The target is a bacterial protein, ATPase P.

Target sequence: MIELDIPGFGQRALHHLVLDYNGTLAIDGRIQPGVSSRLSQLKHDLLIHILTADTFGTVRATFGQTDFTVHVLPAGGEREAKAEYVRALGVSSCVCMGNGANDASMLMEAGLSVAVLQPEGVAMAALSSAHILVPGIEAGLDLLLHPTRLKATLRA

Starting minibinder sequence: SELARREARGKVLAKRMMGVVDRYKGGKRPKLKSRIFEKQLETLFAEMSEEQLAKLFADFERQVNQ

Modelled complex:
């Protein structure tokens, strides 16, 4: 659990890290450098959930020797399915990260939400729905590893 | 100084980006207060190269104009 009390932003007790896979953790099917090592550190404080539309099992194979939950989204309606997943965990206990338009609903509802500017960009819907914009997934994960950076970013 | 120049550029570009965001879907309510979000952009844009910023603004203008 990561506990935050940030003037102007409010209080959070974060238990879940919810991550979109394609476009966020992976670019062109390849996991970005430094993701695995950071998740290995974060798993001591957060339950890690990886959201994917990949029905071929590639993402599950990638994370098969980890404690991370891989959730396969239904065909069609990914935006709502992501938000429903976060609601079932408890929106106030979730930190969510994503870069695409299909992430907008979960980013809007999450207790803490991070839009990730990747080499291919970030959707305006994701940016407008998030608390924080970061220059890449590593920077996003580092905010959770170094909570003083979160306070500096969010305080009024 | 170079630091002061980057910070000044960051402030100007952050204000421009807030205008771009406001045009997106008629300036819908951002999740964070505009002032706090603009400060995040100031910091981010001060660290980015001119090439990275040009690409970012072109991409966002494209998305807004769809």
């Amino acid at each position: 659990m990561i506990e935050l009390d940030i003037p102007g932003f409010g209080q959070r007790a974060l238990h879940h890290l919810v991550l979109d896979y394609n476009g966020t953790l992976a670019i062109d099917g390849r996991i970005q450098p430094g993701v695995s090592s950071r998740l290995s550190q974060l798993k001591h404080d957060l339950l890690i959930h990886i959201l994917t539309a990949d029905t071929f099992g590639t993402v599950r194979a990638t994370f098969g020797q980890t404690d991370f939950t891989v959730h396969v989204l239904p065909a069609g309606g990914e935006r709502e399915a992501k938000a429903e997943y976060v609601r079932a965990l408890g929106v106030s206990s979730c930190v969510c990260m994503g870069n695409g338009a299909n992430d907008a609903s979960m980013l809007m509802e999450a207790g803490l939400s991070v839009a990730v500017l990747q080499p291919e960009g970030v959707a305006m819907a994701a940016l407008s729905s998030a608390h924080i914009l970061v220059p890449g997934i590593e920077a996003g994960l580092d905010l959770l590893l170094h909570p003083t950076r979160l306070k500096a970013t969010l305080r009024a | 100084s170079e630091l002061a120049r980057r910070e000044a550029r960051g402030k100007v570009l952050a204000k421009r980006m807030m205008g771009v965001v406001d045009r997106y879907k008629g300036g819908k309510r951002p999740k964070l207060k505009s002032r706090i979000f603009e400060k995040q952009l100031e910091t981010l844009f001060a660290e980015m190269s001119e090439e990275q910023l040009a690409k970012l603004f072109a991409d966002f203008e494209r998305q807004v104009n769809q």

Nothing here is measured in a laboratory: every structure and every outcome is a computed prediction.

## Variant 1: Q40Y

Q40Y ranks worse than the starting design, which remains the running best. Gln40, on the binder's second helix, hydrogen-bonds to the backbone of target His131 and Leu133 and rests against Thr153. With tyrosine there, the binder cannot be placed with confidence. A plausible inference is that a rigid ring fits poorly where a slim amide meets the target's backbone.

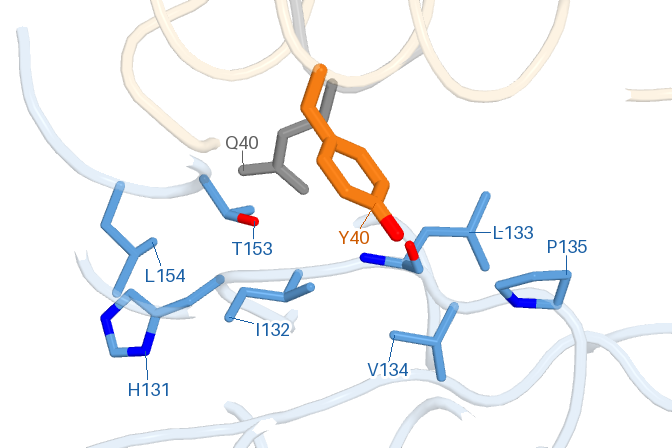
Q40Y is laid onto the earlier design's pose, with the old side chain gray, the new one orange and target residues, including His131, Leu133 and Thr153, blue. Throughout, dashed lines are the polar contacts of just the one model drawn; a bond that most other predictions lack is treated as absent in the text.

## Variant 2: L44E

L44E is predicted to be severely damaging. Leu44 lies one turn further along helix 2 and covers the target's nonpolar strand residues Leu133 and Pro135. The glutamate variant has no reliable pose, probably because a carboxylate would have to shed water on a surface that offers it no compensating partner.

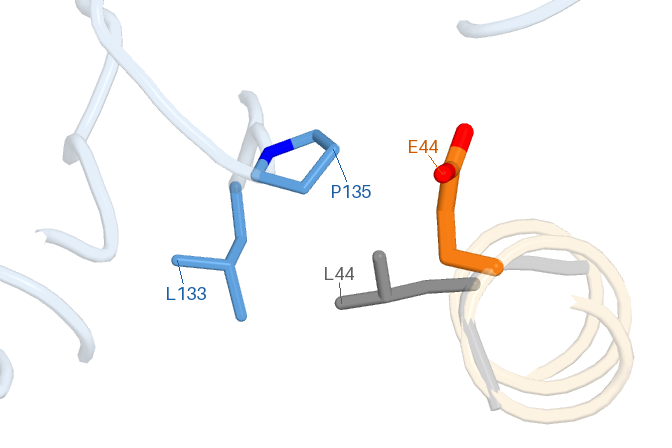
L44E is laid onto the earlier design's pose beside target Leu133 and Pro135.

## Variant 3: Q40K

Q40K comes out behind in the prediction. The binder's placement is uncertain, so only the old contacts guide the explanation. Glutamine's amide can both donate and accept hydrogen bonds, whereas lysine is longer, charged and only a donor, which may make it a poorer match for the backbone of target His131 and Leu133.

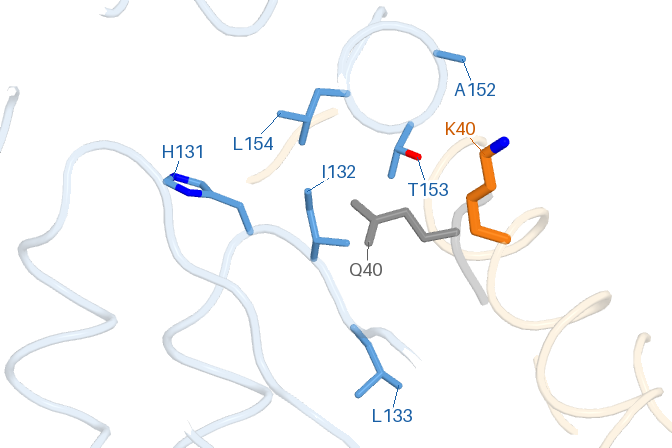
Q40K is shown among target residues including His131, Leu133 and Thr153.

## Variant 4: Y24R+L32I

Y24R+L32I is computed to be strongly unfavorable. Tyr24, on binder helix 1, lies against target Met124 and Ala125 and hydrogen-bonds to the latter's backbone. Leu32, on helix 2, touches target Phe9, His131 and Leu154. Arginine replaces an aromatic face with a flexible, charged chain, while isoleucine moves a branch closer to the helix backbone. No dependable pose emerges, and the two effects cannot be separated.

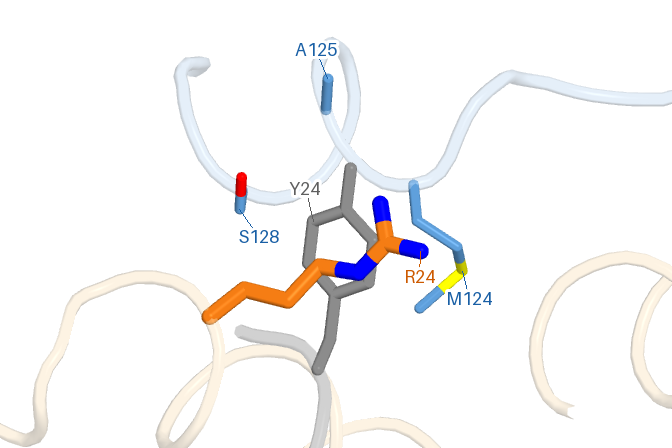
Y24R is shown with target Met124, Ala125 and Ser128.

## Variant 5: Y24W+I36V

Y24W+I36V is predicted to be tolerated, ranking about level with the running best, and is not carried forward. Binder Trp24 still covers target Met124 and Ala125 and reaches Ser128, though tyrosine's hydrogen bond is gone. On helix 2, Ile36 had rested on target Ala156; the shorter valine only grazes Thr153, Leu154 and Arg155. Another aromatic ring seems acceptable at position 24, although the two substitutions could be offsetting each other.

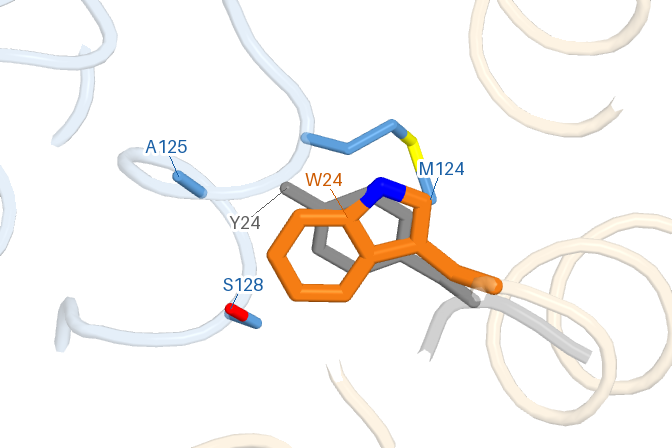
Y24W is shown with target Met124, Ala125 and Ser128.

## Variant 6: Y24R+R29F

Y24R+R29F ranks far worse, and the modelled complex is unreliable. Binder Arg29 is a loop residue that only brushes target Met108 and Ser128, whereas Tyr24 sits firmly on Met124 and Ala125. Two large losses now share Y24R, which casts suspicion on removing the ring, but neither tests that substitution alone.

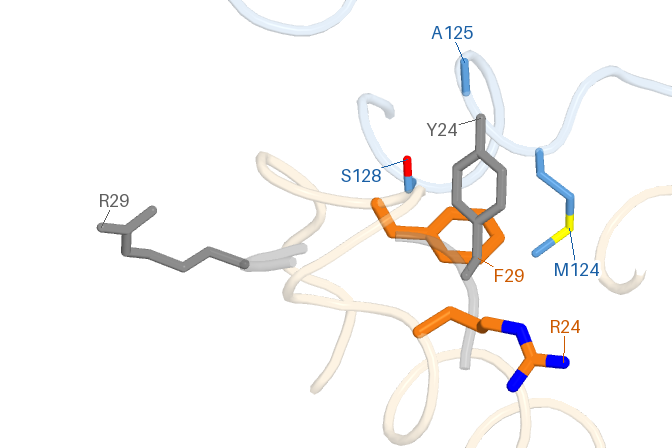
Y24R+R29F is laid onto the earlier design's pose near target Met124, Ala125 and Ser128.

## Variant 7: Q63M

Q63M is predicted to weaken binding greatly. Gln63, on binder helix 3, hydrogen-bonds to the backbone of target Val122 and Met124 and nestles against Ala123 and Met124, where a loop enters a helix. Methionine has similar length but no amide. The variant yields no trustworthy pose, suggesting that those hydrogen bonds matter more than simply filling the space.

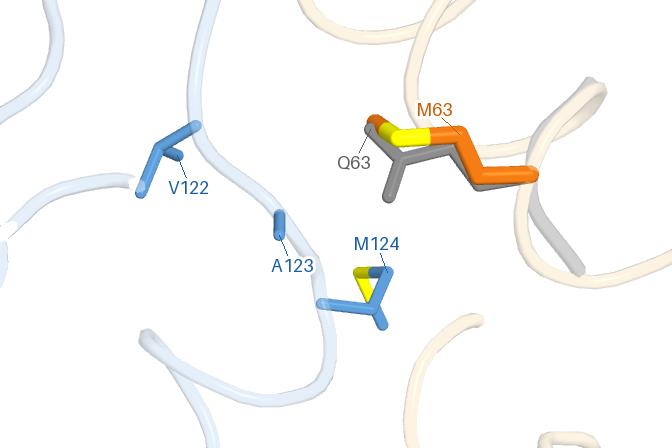
Q63M is laid onto the earlier design's pose beside target Val122, Ala123 and Met124.

## Variant 8: F60Q

F60Q comes out far ahead in the prediction and becomes the running best. Phe60, on binder helix 3, made nonpolar contact with target Val122, Met124 and Leu127. Glutamine keeps the packing against Met124 and Leu127 and adds a hydrogen bond to the Val122 backbone. The likely benefit is that it satisfies a polar group that a phenyl ring cannot.

Contacts also change elsewhere. Binder Val21 now meets target Ser128, and binder Lys33 takes over from Lys31 in bonding to the backbone of target Leu107 and Met108, while Lys31 also stops packing against Met108. Part of the gain may therefore arise away from the substitution.

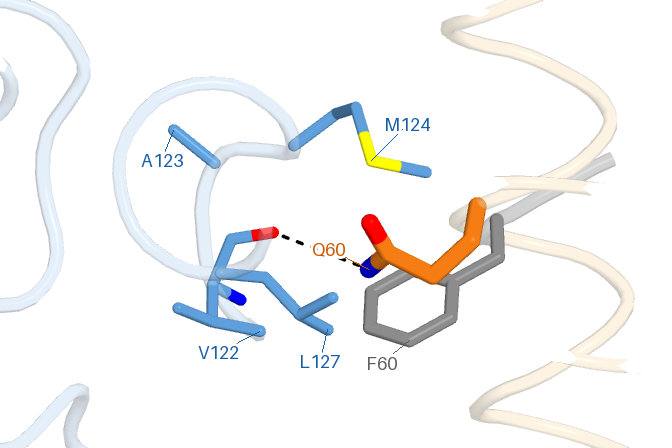
F60Q is shown with target Val122, Ala123, Met124 and Leu127.

## Variant 9: F37L

F37L is computed to be favorable and joins F60Q in the running best. On binder helix 2, Phe37 lay against target Leu127, Ile132 and Leu133. Leucine retains Leu127 and Ile132, exchanges Leu133 for His131, and forms a backbone-to-backbone hydrogen bond with His131. The smaller hydrophobic side chain apparently lets the two main chains approach closely enough to bond.

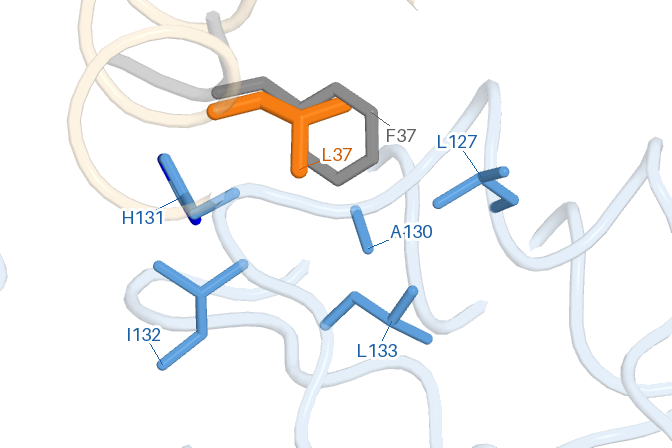
F37L is shown among target residues including Leu127, His131, Ile132 and Leu133.

## Variant 10: M17I+K55Y

M17I+K55Y falls far behind in the prediction, leaving the binder's position in doubt. Met17 on helix 1 only skims target Leu127, and Lys55 on helix 3 has just a glancing contact with target Pro119 and Glu120. Such light contacts do not explain so large a loss, and neither substitution can be singled out.

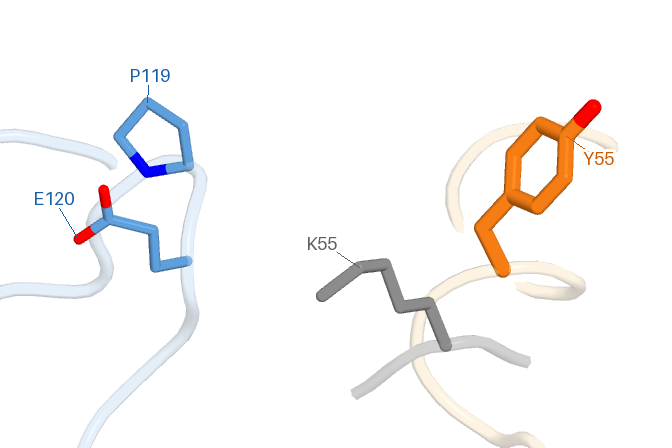
K55Y is laid onto the earlier design's pose near target Pro119 and Glu120.

## Variant 11: L44K

L44K is computed to be highly unfavorable. As with glutamate, replacing the leucine that covers target Leu133 and Pro135 leaves no credible pose. Since both charges fare badly, the simplest reading is that this patch calls for a nonpolar partner.

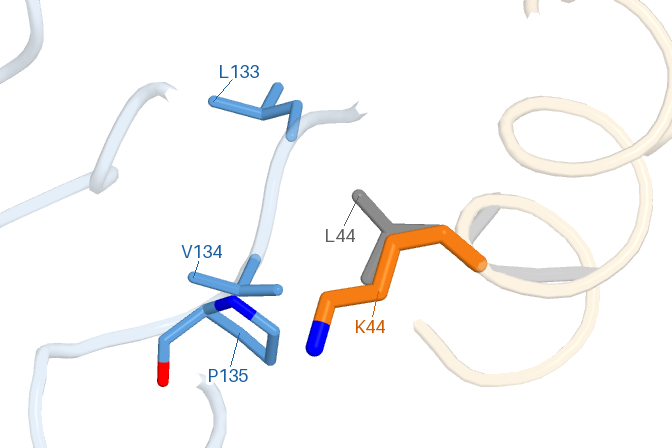
L44K is laid onto the earlier design's pose beside target Leu133, Val134 and Pro135.

## Variant 12: Q40W+L41I

Q40W+L41I ranks much worse than the running best. Binder Gln40 had contacted target Ile132, Leu133 and Thr153 and hydrogen-bonded to the Leu133 backbone. In the variant the binder shifts, and Trp40 lies against target Leu143 instead. Its helix 2 neighbor at position 41 touches Leu133 as either leucine or isoleucine. Tryptophan's bulk is the likelier cause, consistent with Q40Y, though L41I may contribute.

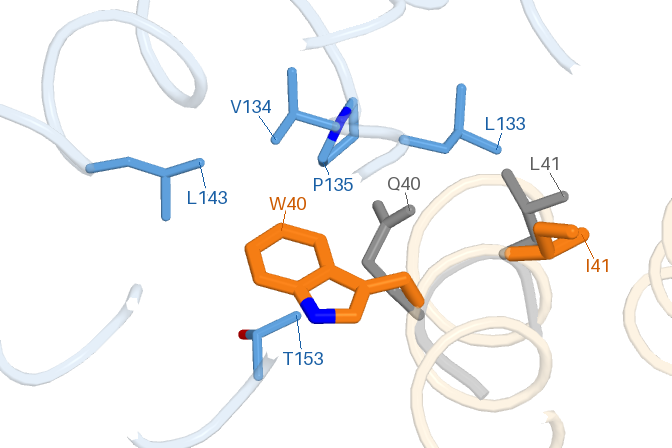
Q40W+L41I is shown with the old binder laid onto the new pose, near target residues including Leu133, Leu143 and Thr153.

## Variant 13: L32R

L32R is predicted to be roughly neutral, so the running best stands. Binder Leu32 touches target Gly8 and Phe9 in that design, and arginine keeps only the Gly8 contact. The packing against Phe9 evidently adds little, and the site may be open enough for a charge to stay in water.

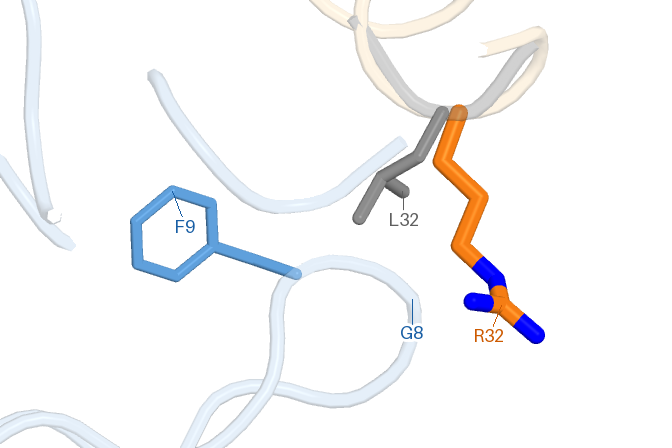
L32R is shown with target Gly8 and Phe9.

## Variant 14: Q60Y

Q60Y is predicted to weaken binding sharply. It removes the binder glutamine that bonds to the target's Val122 backbone while resting on Met124 and Leu127, and no well-defined pose results. Both phenylalanine and tyrosine thus rank far below glutamine here. Tyrosine can form hydrogen bonds, but its ring presumably holds the hydroxyl where it cannot stand in for the amide.

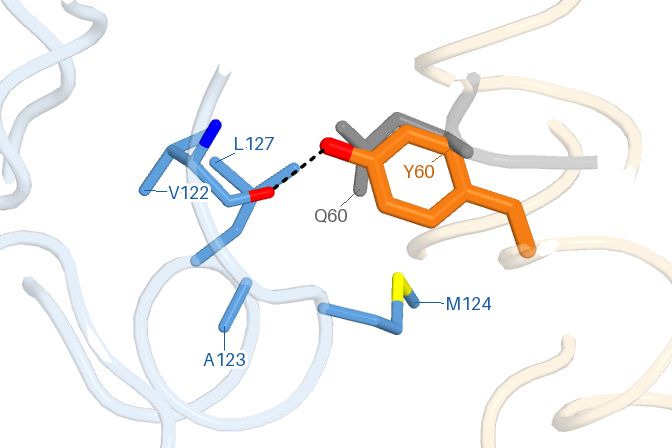
Q60Y is shown with target Val122, Ala123, Met124 and Leu127.

## Variant 15: K25T+Q40N

K25T+Q40N is predicted to be advantageous, and both substitutions enter the running best. On binder helix 1, Lys25 had no persistent contact with the target, and threonine just reaches Ser128. Asn40, one methylene shorter than glutamine, keeps the hydrogen bond to the target's Leu133 backbone and the packing against Ile132 and Thr153, but no longer packs against Leu133.

Elsewhere, binder Val20 gains contact with target Met124, and binder Lys33 loses its bond to Leu107. The shorter amide may seat the helix more comfortably, but the credit belongs to the pair because neither is tested alone.

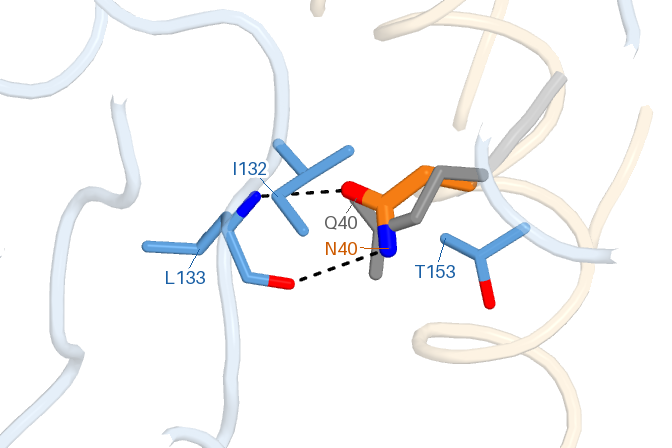
Q40N is shown with target Ile132, Leu133 and Thr153.

## Variant 16: L56K

With L56K, the design comes out far behind in the prediction. Leu56, on binder helix 3, only lightly touches target Leu117 and Val122, whereas lysine presses against Leu117. Other contacts rearrange: binder Met17 and Val21 gain target Leu127, and binder Phe57 gains Leu117, while binder Leu32, Ile36 and Gln60 lose their packing against Phe9, His131 and Leu127, respectively. A charge beside a nonpolar residue may unsettle the whole fit, so new contacts need not mean a better interface.

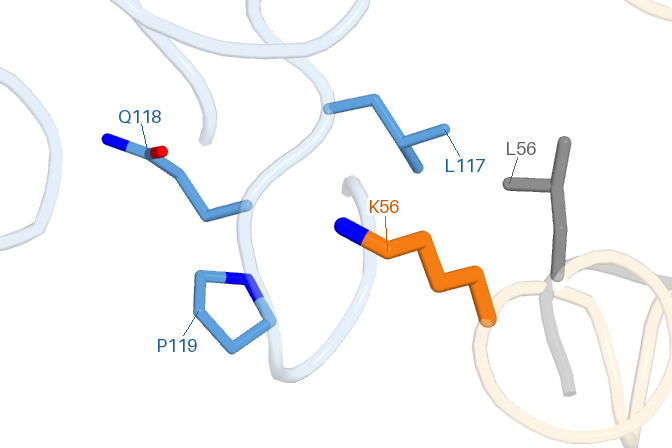
L56K is shown with the old binder laid onto the new pose, beside target Leu117, Gln118 and Pro119.

## Variant 17: L32N

L32N ranks about the same as the running best and is not retained. Binder Leu32's packing against target Gly8 and Phe9 gives way to a hydrogen bond from asparagine to the Gly8 backbone. Together with L32R, this suggests a position that accepts quite different chemistries.

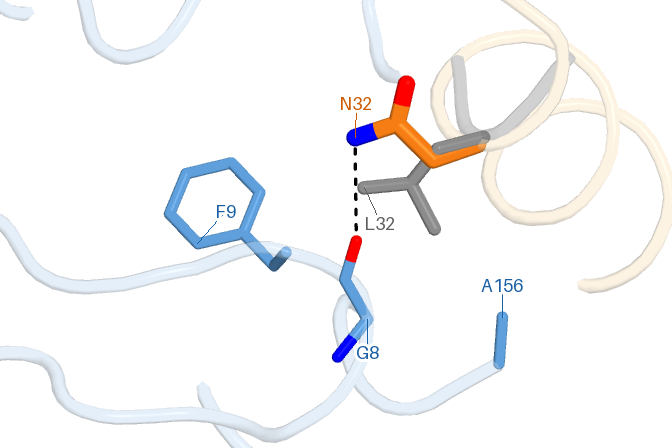
L32N is shown with target Gly8, Phe9 and Ala156.

## The resulting design

The overall best is variant 15, which carries K25T+F37L+Q40N+F60Q. It ranks far better than the starting design, and its interface is predicted with confidence.

Final sequence: SELARREARGKVLAKRMMGVVDRYTGGKRPKLKSRILEKNLETLFAEMSEEQLAKLFADQERQVNQ

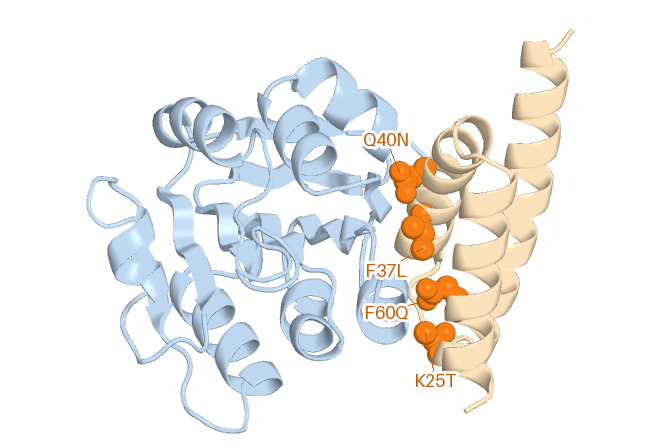
The whole final complex is shown with the target pale blue, the binder pale orange and the side chains that differ from the start as orange spheres.

## What the target wants from a binder

The predictions favor amide side chains where the target offers its backbone. Binder Gln60 bonds to target Val122, Gln63 to Val122 and Met124, and Asn40 to Leu133. Aromatic rings at position 60 and methionine at 63 rank far worse than glutamine. At position 40, tyrosine and lysine are disfavored, and probably tryptophan too.

Around these hydrogen bonds, the predictions favor nonpolar side chains of suitable size. Binder Leu44 covers target Leu133 and Pro135, and leucine outranks phenylalanine at position 37, beside target Leu127, His131 and Ile132. An aromatic ring at binder position 24 appears to suit target Met124 and Ala125, although that evidence comes only from paired substitutions, as does the support for binder Thr25 and Asn40.

By the same predictions, a binder should avoid either charge at position 44, lysine at 56 and probably arginine at 24, as well as the combination M17I+K55Y. Position 32 leaves more freedom, with leucine, arginine and asparagine ranking about alike.